# Mutations in a minibinder against a DUF1036 protein

The target was a DUF1036 domain-containing protein from Hyphomicrobiales.

Target sequence: MALVSGLALAGLVGLPAPAMADLRLCNTTSGRVGVAIGYLDGPVWVTEGWFNLKPGRCETIIRGQLNSRFFYLHAVDYDRGGDWSGTNILCVRDTEFSIRGPLDCYARGFERAGFIEIDTGQQSDWTVELGDGGLVTSRP

Starting binder: QREDSYRDFLRRAFARARRRSAGSGLSLKEQEIIAMINQLIFLLRNKDPKPDDIEFLIEELIKLLQ

Here is the predicted structure of the unmutated complex.
């Protein structure tokens, strides 16, 4: 004696689309600013530059999925000669670049720059503001 | 055009930075060891570091120490 059980079809539940993570860089100074960023691609540091910011302007960097808590930043004021520097030494160069790894910068024909650590608290969107006197502030 | 102007400024800025670094008291090799240690610390501070990534950085640090 077999009972035929009805099949219940489970409805398809729509999953939310993955959120795109943005890093927004704002120049609150009166000078033109060039920014280099540092991030991990797997176990390897990558530095990228230059992101040029006009006085008082912001630029958004779309990074696909922002899944690192920490990013690194170095910036130069083209008009007034100041910089935003930290203690994390990574490679840069005097044109646009994407450089893998922090070693042998000079031997590879690159330069060295000190990067500031930015803690995003693992948030999906993050804003970094560059101000006079080397000021760096950040917020969601 | 504008790229040439920015490039010359960056070259001068980096020349000044090289002179400052030469007076730092640390050799270039010592600075690179510190940079690799910081890279490892950064990886370990991120969420769920992968064992293969940790192994890779440790191997790179060992090579640098040789």
């Amino acid at each position: 004696m077999a009972l035929v059980s009805g099949l219940a079809l489970a409805g398809l539940v729509g999953l939310p689309a993955p959120a795109m993570a943005d890093l927004r860089l704002c120049n609150t100074t009166s000078g033109r600013v060039g920014v280099a960023i540092g991030y991990l691609d797997g176990p390897v540091w990558v530095t990228e530059g230059w992101f040029n910011l006009k006085p008082g302007r912001c630029e958004t960097i779309i990074r696909g999925q922002l899944n690192s808590r920490f990013f690194y930043l170095h910036a130069v004021d083209y008009d007034r000669g100041g910089d935003w520097s930290g203690t994390n030494i990574l490679c840069v160069r005097d044109t646009e670049f994407s450089i893998r790894g922090p070693l042998d910068c000079y031997a590879r024909g690159f330069e060295r720059a000190g990067f500031i650590e930015i803690d995003t608290g693992q948030q999906s969107d993050w804003t970094v503001e560059l101000g006079d006197g080397g000021l760096v502030t950040s917020r969601p | 055009q504008r790229e040439d102007s920015y490039r010359d400024f960056l070259r001068r800025a980096f020349a000044r930075a090289r002179r400052r670094s030469a007076g730092s008291g640390l050799s270039l090799k010592e600075q690179e060891i510190i940079a690799m240690i910081n890279q490892l610390i950064f990886l370990l501070r991120n969420k769920d570091p992968k064992p293969d990534d940790i192994e890779f950085l440790i191997e790179e640090l060992i090579k640098l120490l040789q």

Nothing was measured in the lab: all structures and outcomes were computed predictions.

1. The first step made F14→L + L28→W + K47→H in the binder. F14 had rested against target W50, V92 and neighbours, and L28 against target Y106 and R112; K47 had no regular partner. The variant was predicted to perform far worse than the starting design. It could not be placed reliably, so lost aromatic packing at 14 was only a plausible cause.

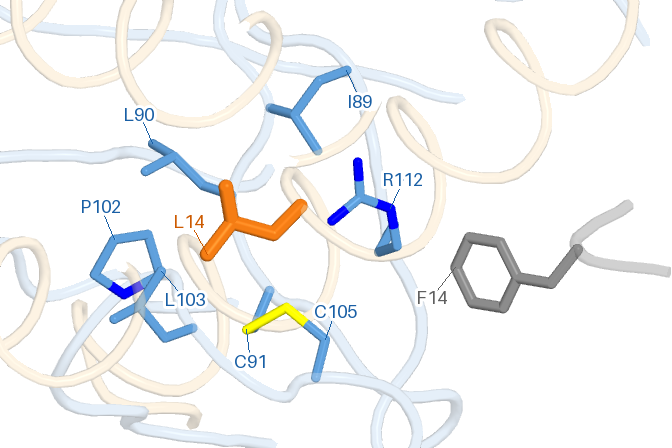
F14→L overlaid on the earlier pose, with the old side chain gray, the new one orange, and target residues including I89, L103 and R112 blue. In every panel, a dashed line is a polar contact in that particular model; some don't hold up in repeat predictions, and the text doesn't count them.

2. L28→M + M36→F + K47→H + D53→Y revisited two of those sites and enlarged M36, beside target P102 and L103, and D53, beside target P43. This was modelled as a much weaker binder. No dependable complex emerged; the new rings may have been too bulky.

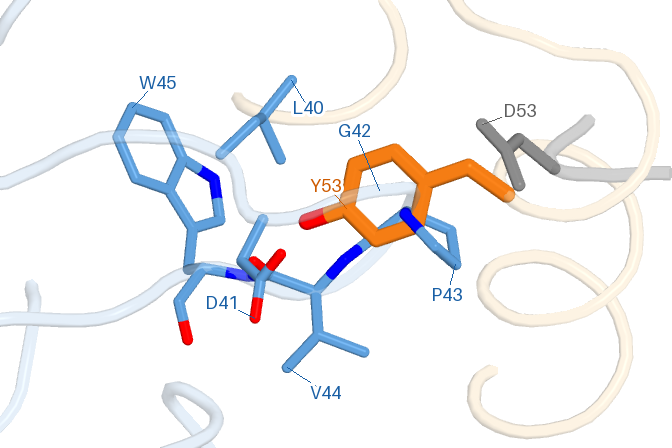
D53→Y overlaid on the earlier pose, near target G42, P43 and V44.

3. R11→N + N38→Q replaced an arginine paired with target D94 and an asparagine grazing target N88. Binding was expected to be far weaker than at the start. The binding mode became uncertain, leaving no contacts to explain the loss.

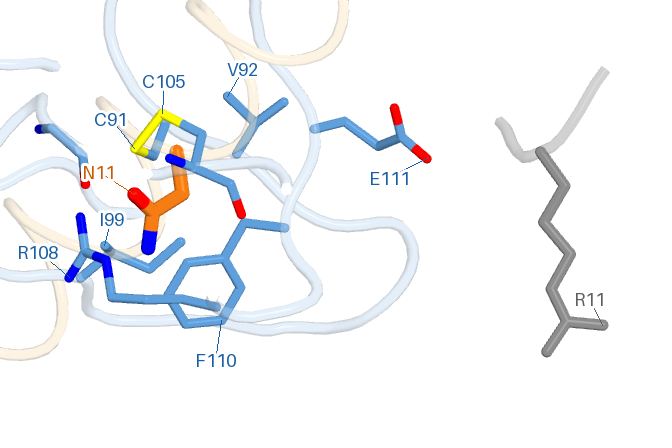
R11→N overlaid on the earlier pose, with target V92, F110 and E111.

4. A35→I + Q39→M + R45→Y + N46→Q altered a light touch on target I89 and three polar links: Q39 to target W45, R45 to target E117, and N46 to the backbone of target R69. The change badly hurt predicted binding. No clear placement remained, perhaps because those links had helped position the second helix.

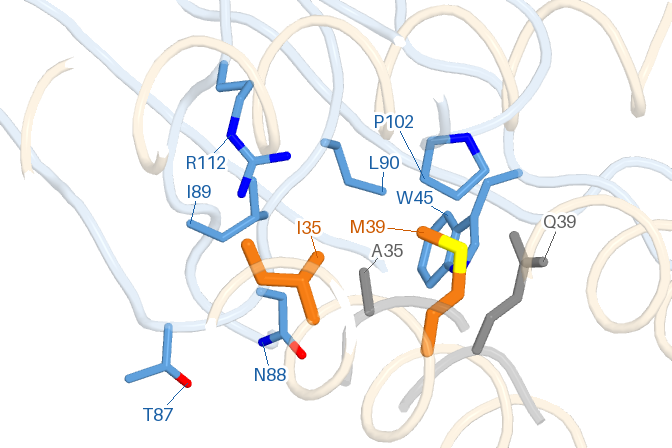
Q39→M + A35→I overlaid on the earlier pose, near target W45, I89 and P102.

5. E32→W + K47→T changed the unpartnered lysine and a glutamate that touched target L103 and bonded to the backbone of target D104. The computed verdict was a large loss. The complex was poorly defined, though tryptophan plausibly crowded that target loop.

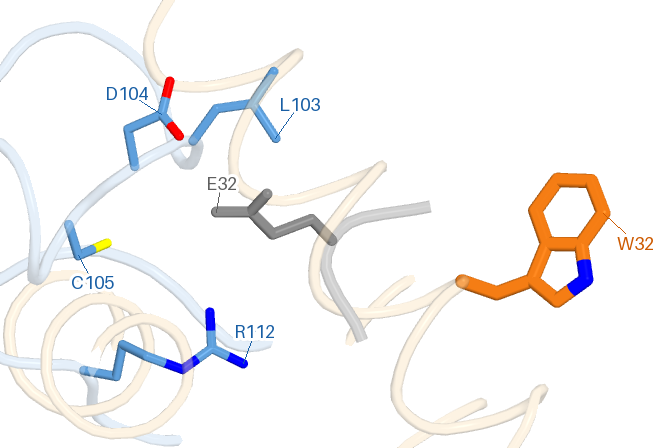
E32→W overlaid on the earlier pose, near target L103, D104 and R112.

6. R11→L + Q31→I + M36→R + F42→V changed residues touching target D94, R112, L103 and W45, respectively. The variant was predicted to fare much worse, with no settled orientation. Making two polar contacts greasy while charging a nonpolar one probably mismatched the surface.

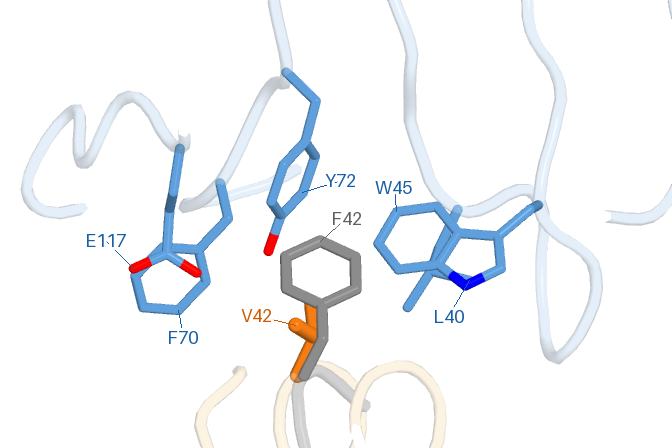
F42→V beside target W45, F70 and Y72.

7. R18→E + L28→F + R45→E reversed two charges paired with target E111 and E117, and enlarged the leucine on target Y106. The result was a far weaker predicted binder. It lacked a trustworthy pose, but repulsion from both target glutamates seemed likely. The starting design remained the current lead.

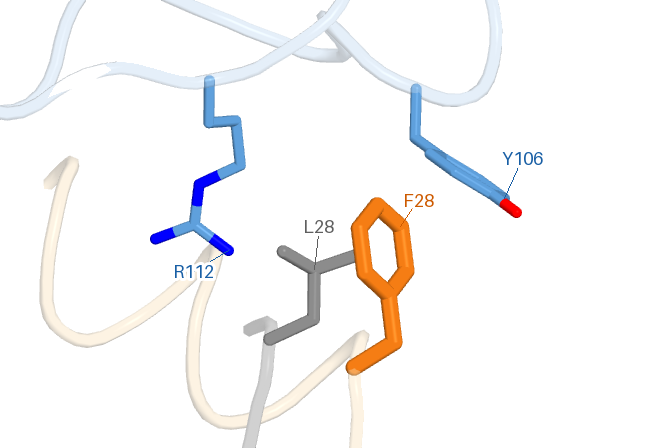
L28→F beside target Y106 and R112.

8. R2→E + F42→N changed an arginine with no lasting contact and a phenylalanine lying against target W45 and Y72. Stronger binding was expected, and both mutations were carried forward. N42 packed against target W45 and F70 and hydrogen-bonded to target Y72 and E117, while E2 stayed free. A small amide probably suited the polar edges of this aromatic patch, although neither mutation was tested alone.

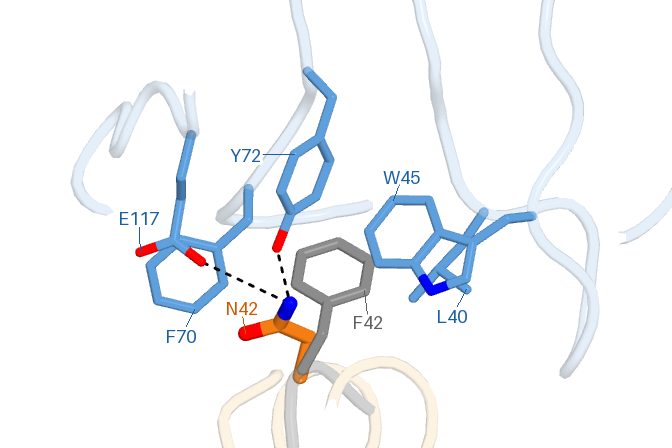
F42→N among target W45, F70, Y72 and E117.

9. Next came L28→E + E32→D + M36→I. L28 had lain against target Y106 and R112, E32 by target L103 and D104, and M36 on target P102 and L103. The change helped predicted binding and gave the current lead. E28 and D32 both formed salt bridges with target R112, E28 bonded to the backbone of target Y106, and I36 kept target L103. Charge pairing plausibly contributed, even as binder R11 lost its bridge to target D94.

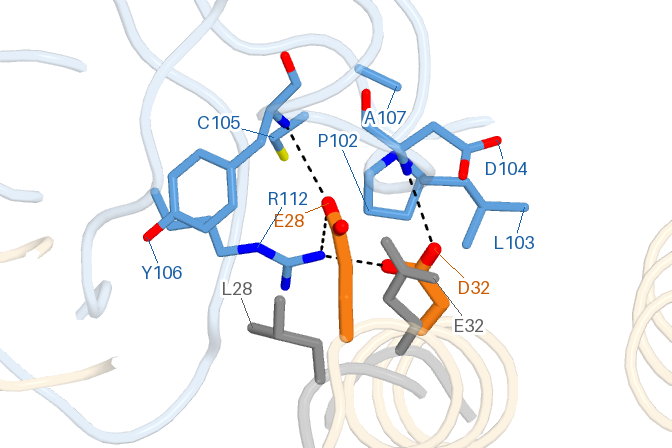
E32→D + L28→E near target D104, Y106 and R112.

10. F14→Y + E28→Q added a hydroxyl to the ring on target W50, V92 and E111, and neutralised a partner of target R112. The prediction was a heavy loss. Y14 kept its packing and bonded to target H74, but Q28 only brushed the surface. The missing salt bridge, or the cost of burying a hydroxyl, could have been responsible.

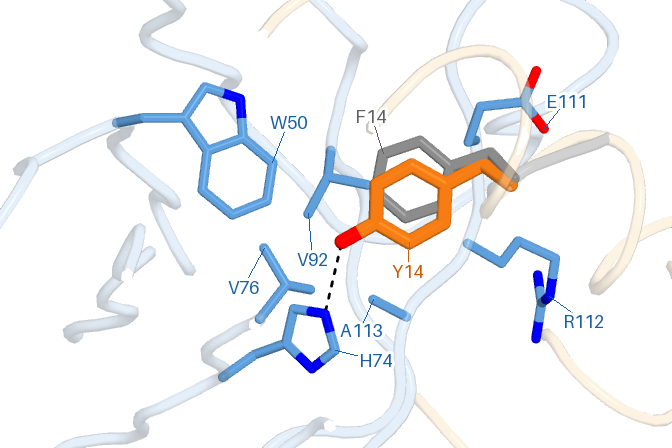
F14→Y among target W50, H74, V92 and E111.

11. R18→V + R45→H replaced the arginines bridging to target E111 and E117. In the model, the variant performed far worse than the current lead. V18 still touched target E111 and H45 lay against target R69 and F70, but both bridges were gone. Packing apparently could not substitute for them, nor could new bridges elsewhere.

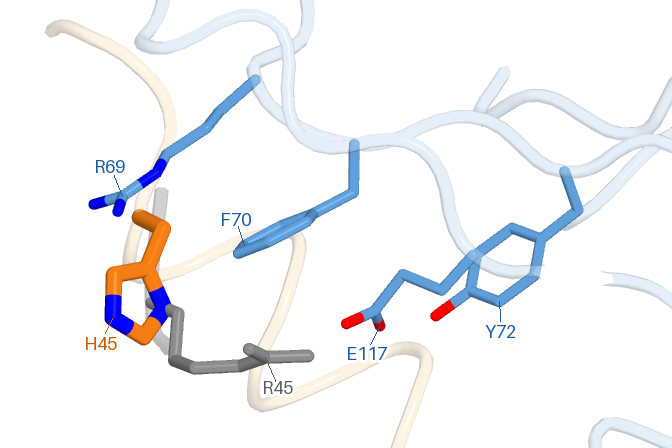
R45→H near target R69, F70 and E117.

12. Y6→D + F9→D + Q39→S + N42→F replaced two rings on target Y78 and two amides bonded to target W45 and Y72. This made a much weaker computed binder. D6 paired with target R32, but D9 let go of target V76 and G81, S39 scarcely reached the target, and F42 packed without hydrogen bonding. The cost was probably spread over both helices.

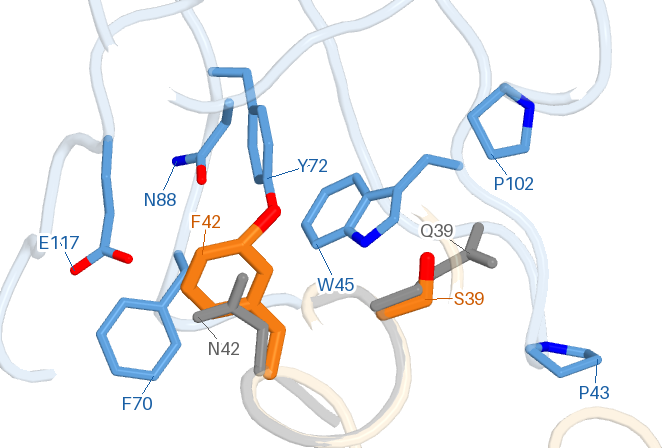
N42→F + Q39→S near target W45, Y72 and P102.

13. R18→V + N46→Q removed the arginine on target Y106 and E111 and lengthened an amide bonded to target S68 and R69. Far weaker binding was expected. Unlike step 11, which shared R18→V, this gave no reliable placement, hinting that side-chain length at 46 mattered.

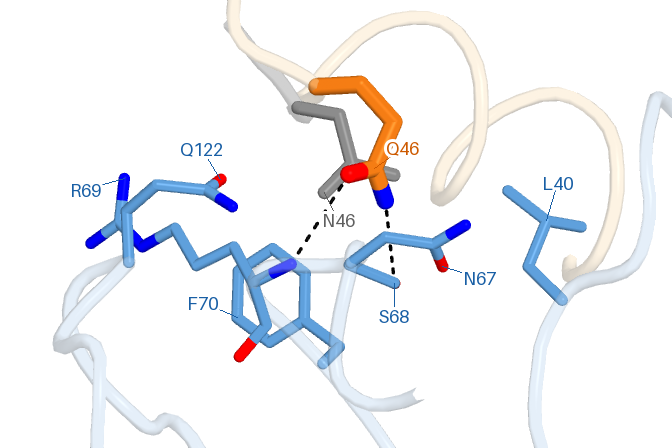
N46→Q beside target S68, R69 and F70.

14. R11→H + R18→E + N38→I + D53→N changed residues near target D94, E111, W45 and P43, respectively. The combination sharply hurt modelled binding. H11 stayed on target D94, while I38 and N53 made only glancing contact. E18 faced the like charge of target E111, a likely but unisolated cause.

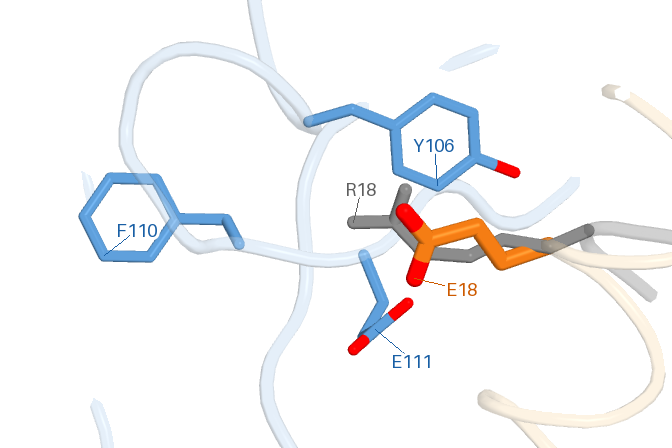
R18→E near target Y106, F110 and E111.

15. In S21→Q + Q31→R + D32→N + I36→M, S21 had grazed target Y106, Q31 and D32 had engaged target R112, and I36 had touched target L103. The computed verdict was a gain, and all four entered the current lead. Q21 hydrogen-bonded to target Y106 and R112, and N32 replaced an acid–acid approach to target D104 with a hydrogen bond. These probably outweighed setting R31 beside the positive target R112; M36 stayed on target L103.

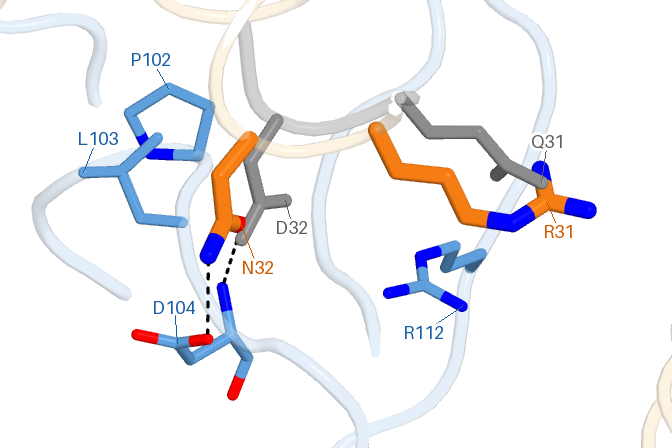
D32→N + Q31→R near target L103, D104 and R112.

16. R31→Q + N32→D + A35→I + N42→F restored earlier residues facing target R112, D104 and W45, and enlarged the alanine on target P102. The variant was predicted to perform far worse than the current lead. I35 added packing on target I89 and L103, and Q31 and D32 re-engaged target R112. However, hydrogen bonds to target D104, W45 and Y72 disappeared, and may have been worth more.

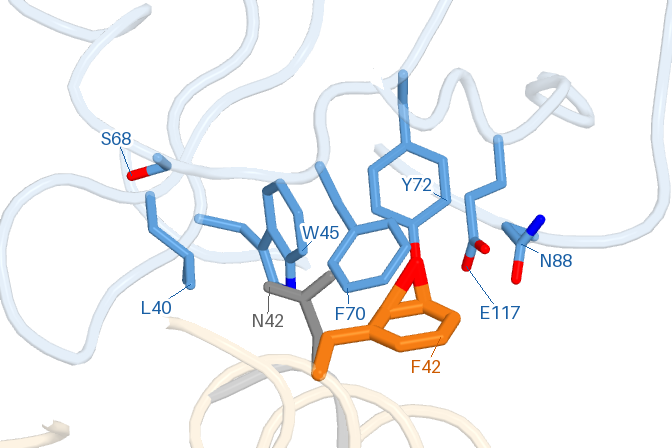
N42→F among target W45, Y72 and E117.

17. L10→N + N42→Y + N46→W changed a leucine nestled among target W50, V76 and Y78, and asparagines bonded to target W45, Y72 and R69. It was modelled as a much weaker binder. N10 gained hydrogen bonds but lost target V76, while Y42 and W46 packed without their predecessors' bonds. Polarity was plausibly misplaced at both patches.

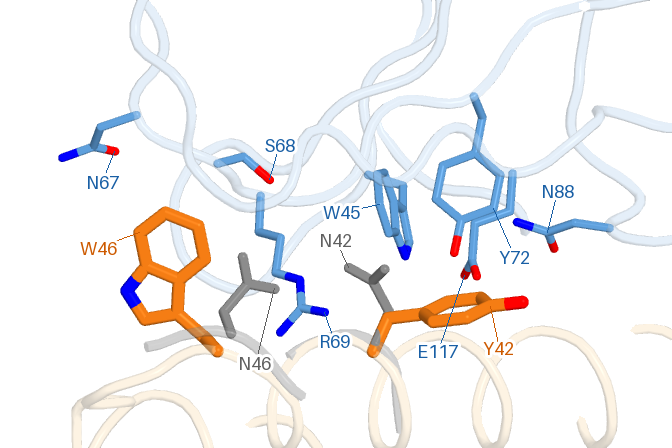
N42→Y + N46→W near target W45, S68, R69 and Y72.

The best design came from step 15 and was predicted to bind far better than the start. It carried R2→E + S21→Q + L28→E + Q31→R + E32→N + F42→N, with M36 restored.

Final binder: QEEDSYRDFLRRAFARARRRQAGSGLSEKERNIIAMINQLINLLRNKDPKPDDIEFLIEELIKLLQ

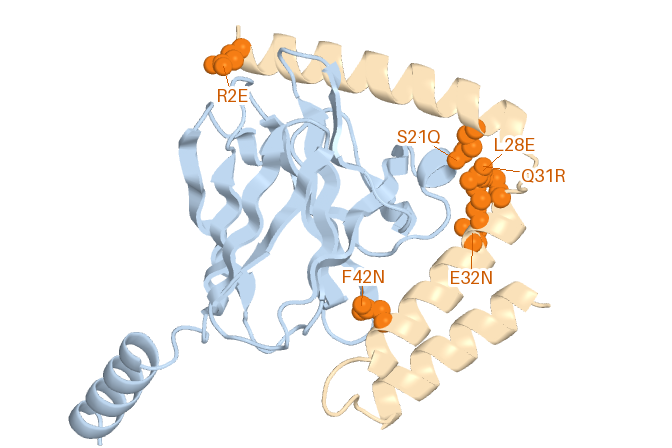
The final complex, with the target pale blue, the binder pale orange and side chains differing from the start as orange spheres.

Because mutations always came in groups, preferences at single positions remain inferences. On the binder's first helix, the predictions favored aromatic or nonpolar side chains at 6, 9, 10 and 14, covering the patch around target W50, V76 and Y78. They also favored arginines at binder positions 18 and 45, opposite target E111 and E117.

Elsewhere they mostly favored well-placed polar groups: binder Q21 and E28 at target R112, a neutral N32 at target D104, Q39 and N42 around target W45 and Y72, and N46 at the backbone of target R69. Methionine or isoleucine at binder position 36 could cover target L103. The predictions argued against acids facing target glutamates, shrinking the first helix's rings, and trading the compact amides at 42 and 46 for bulkier side chains.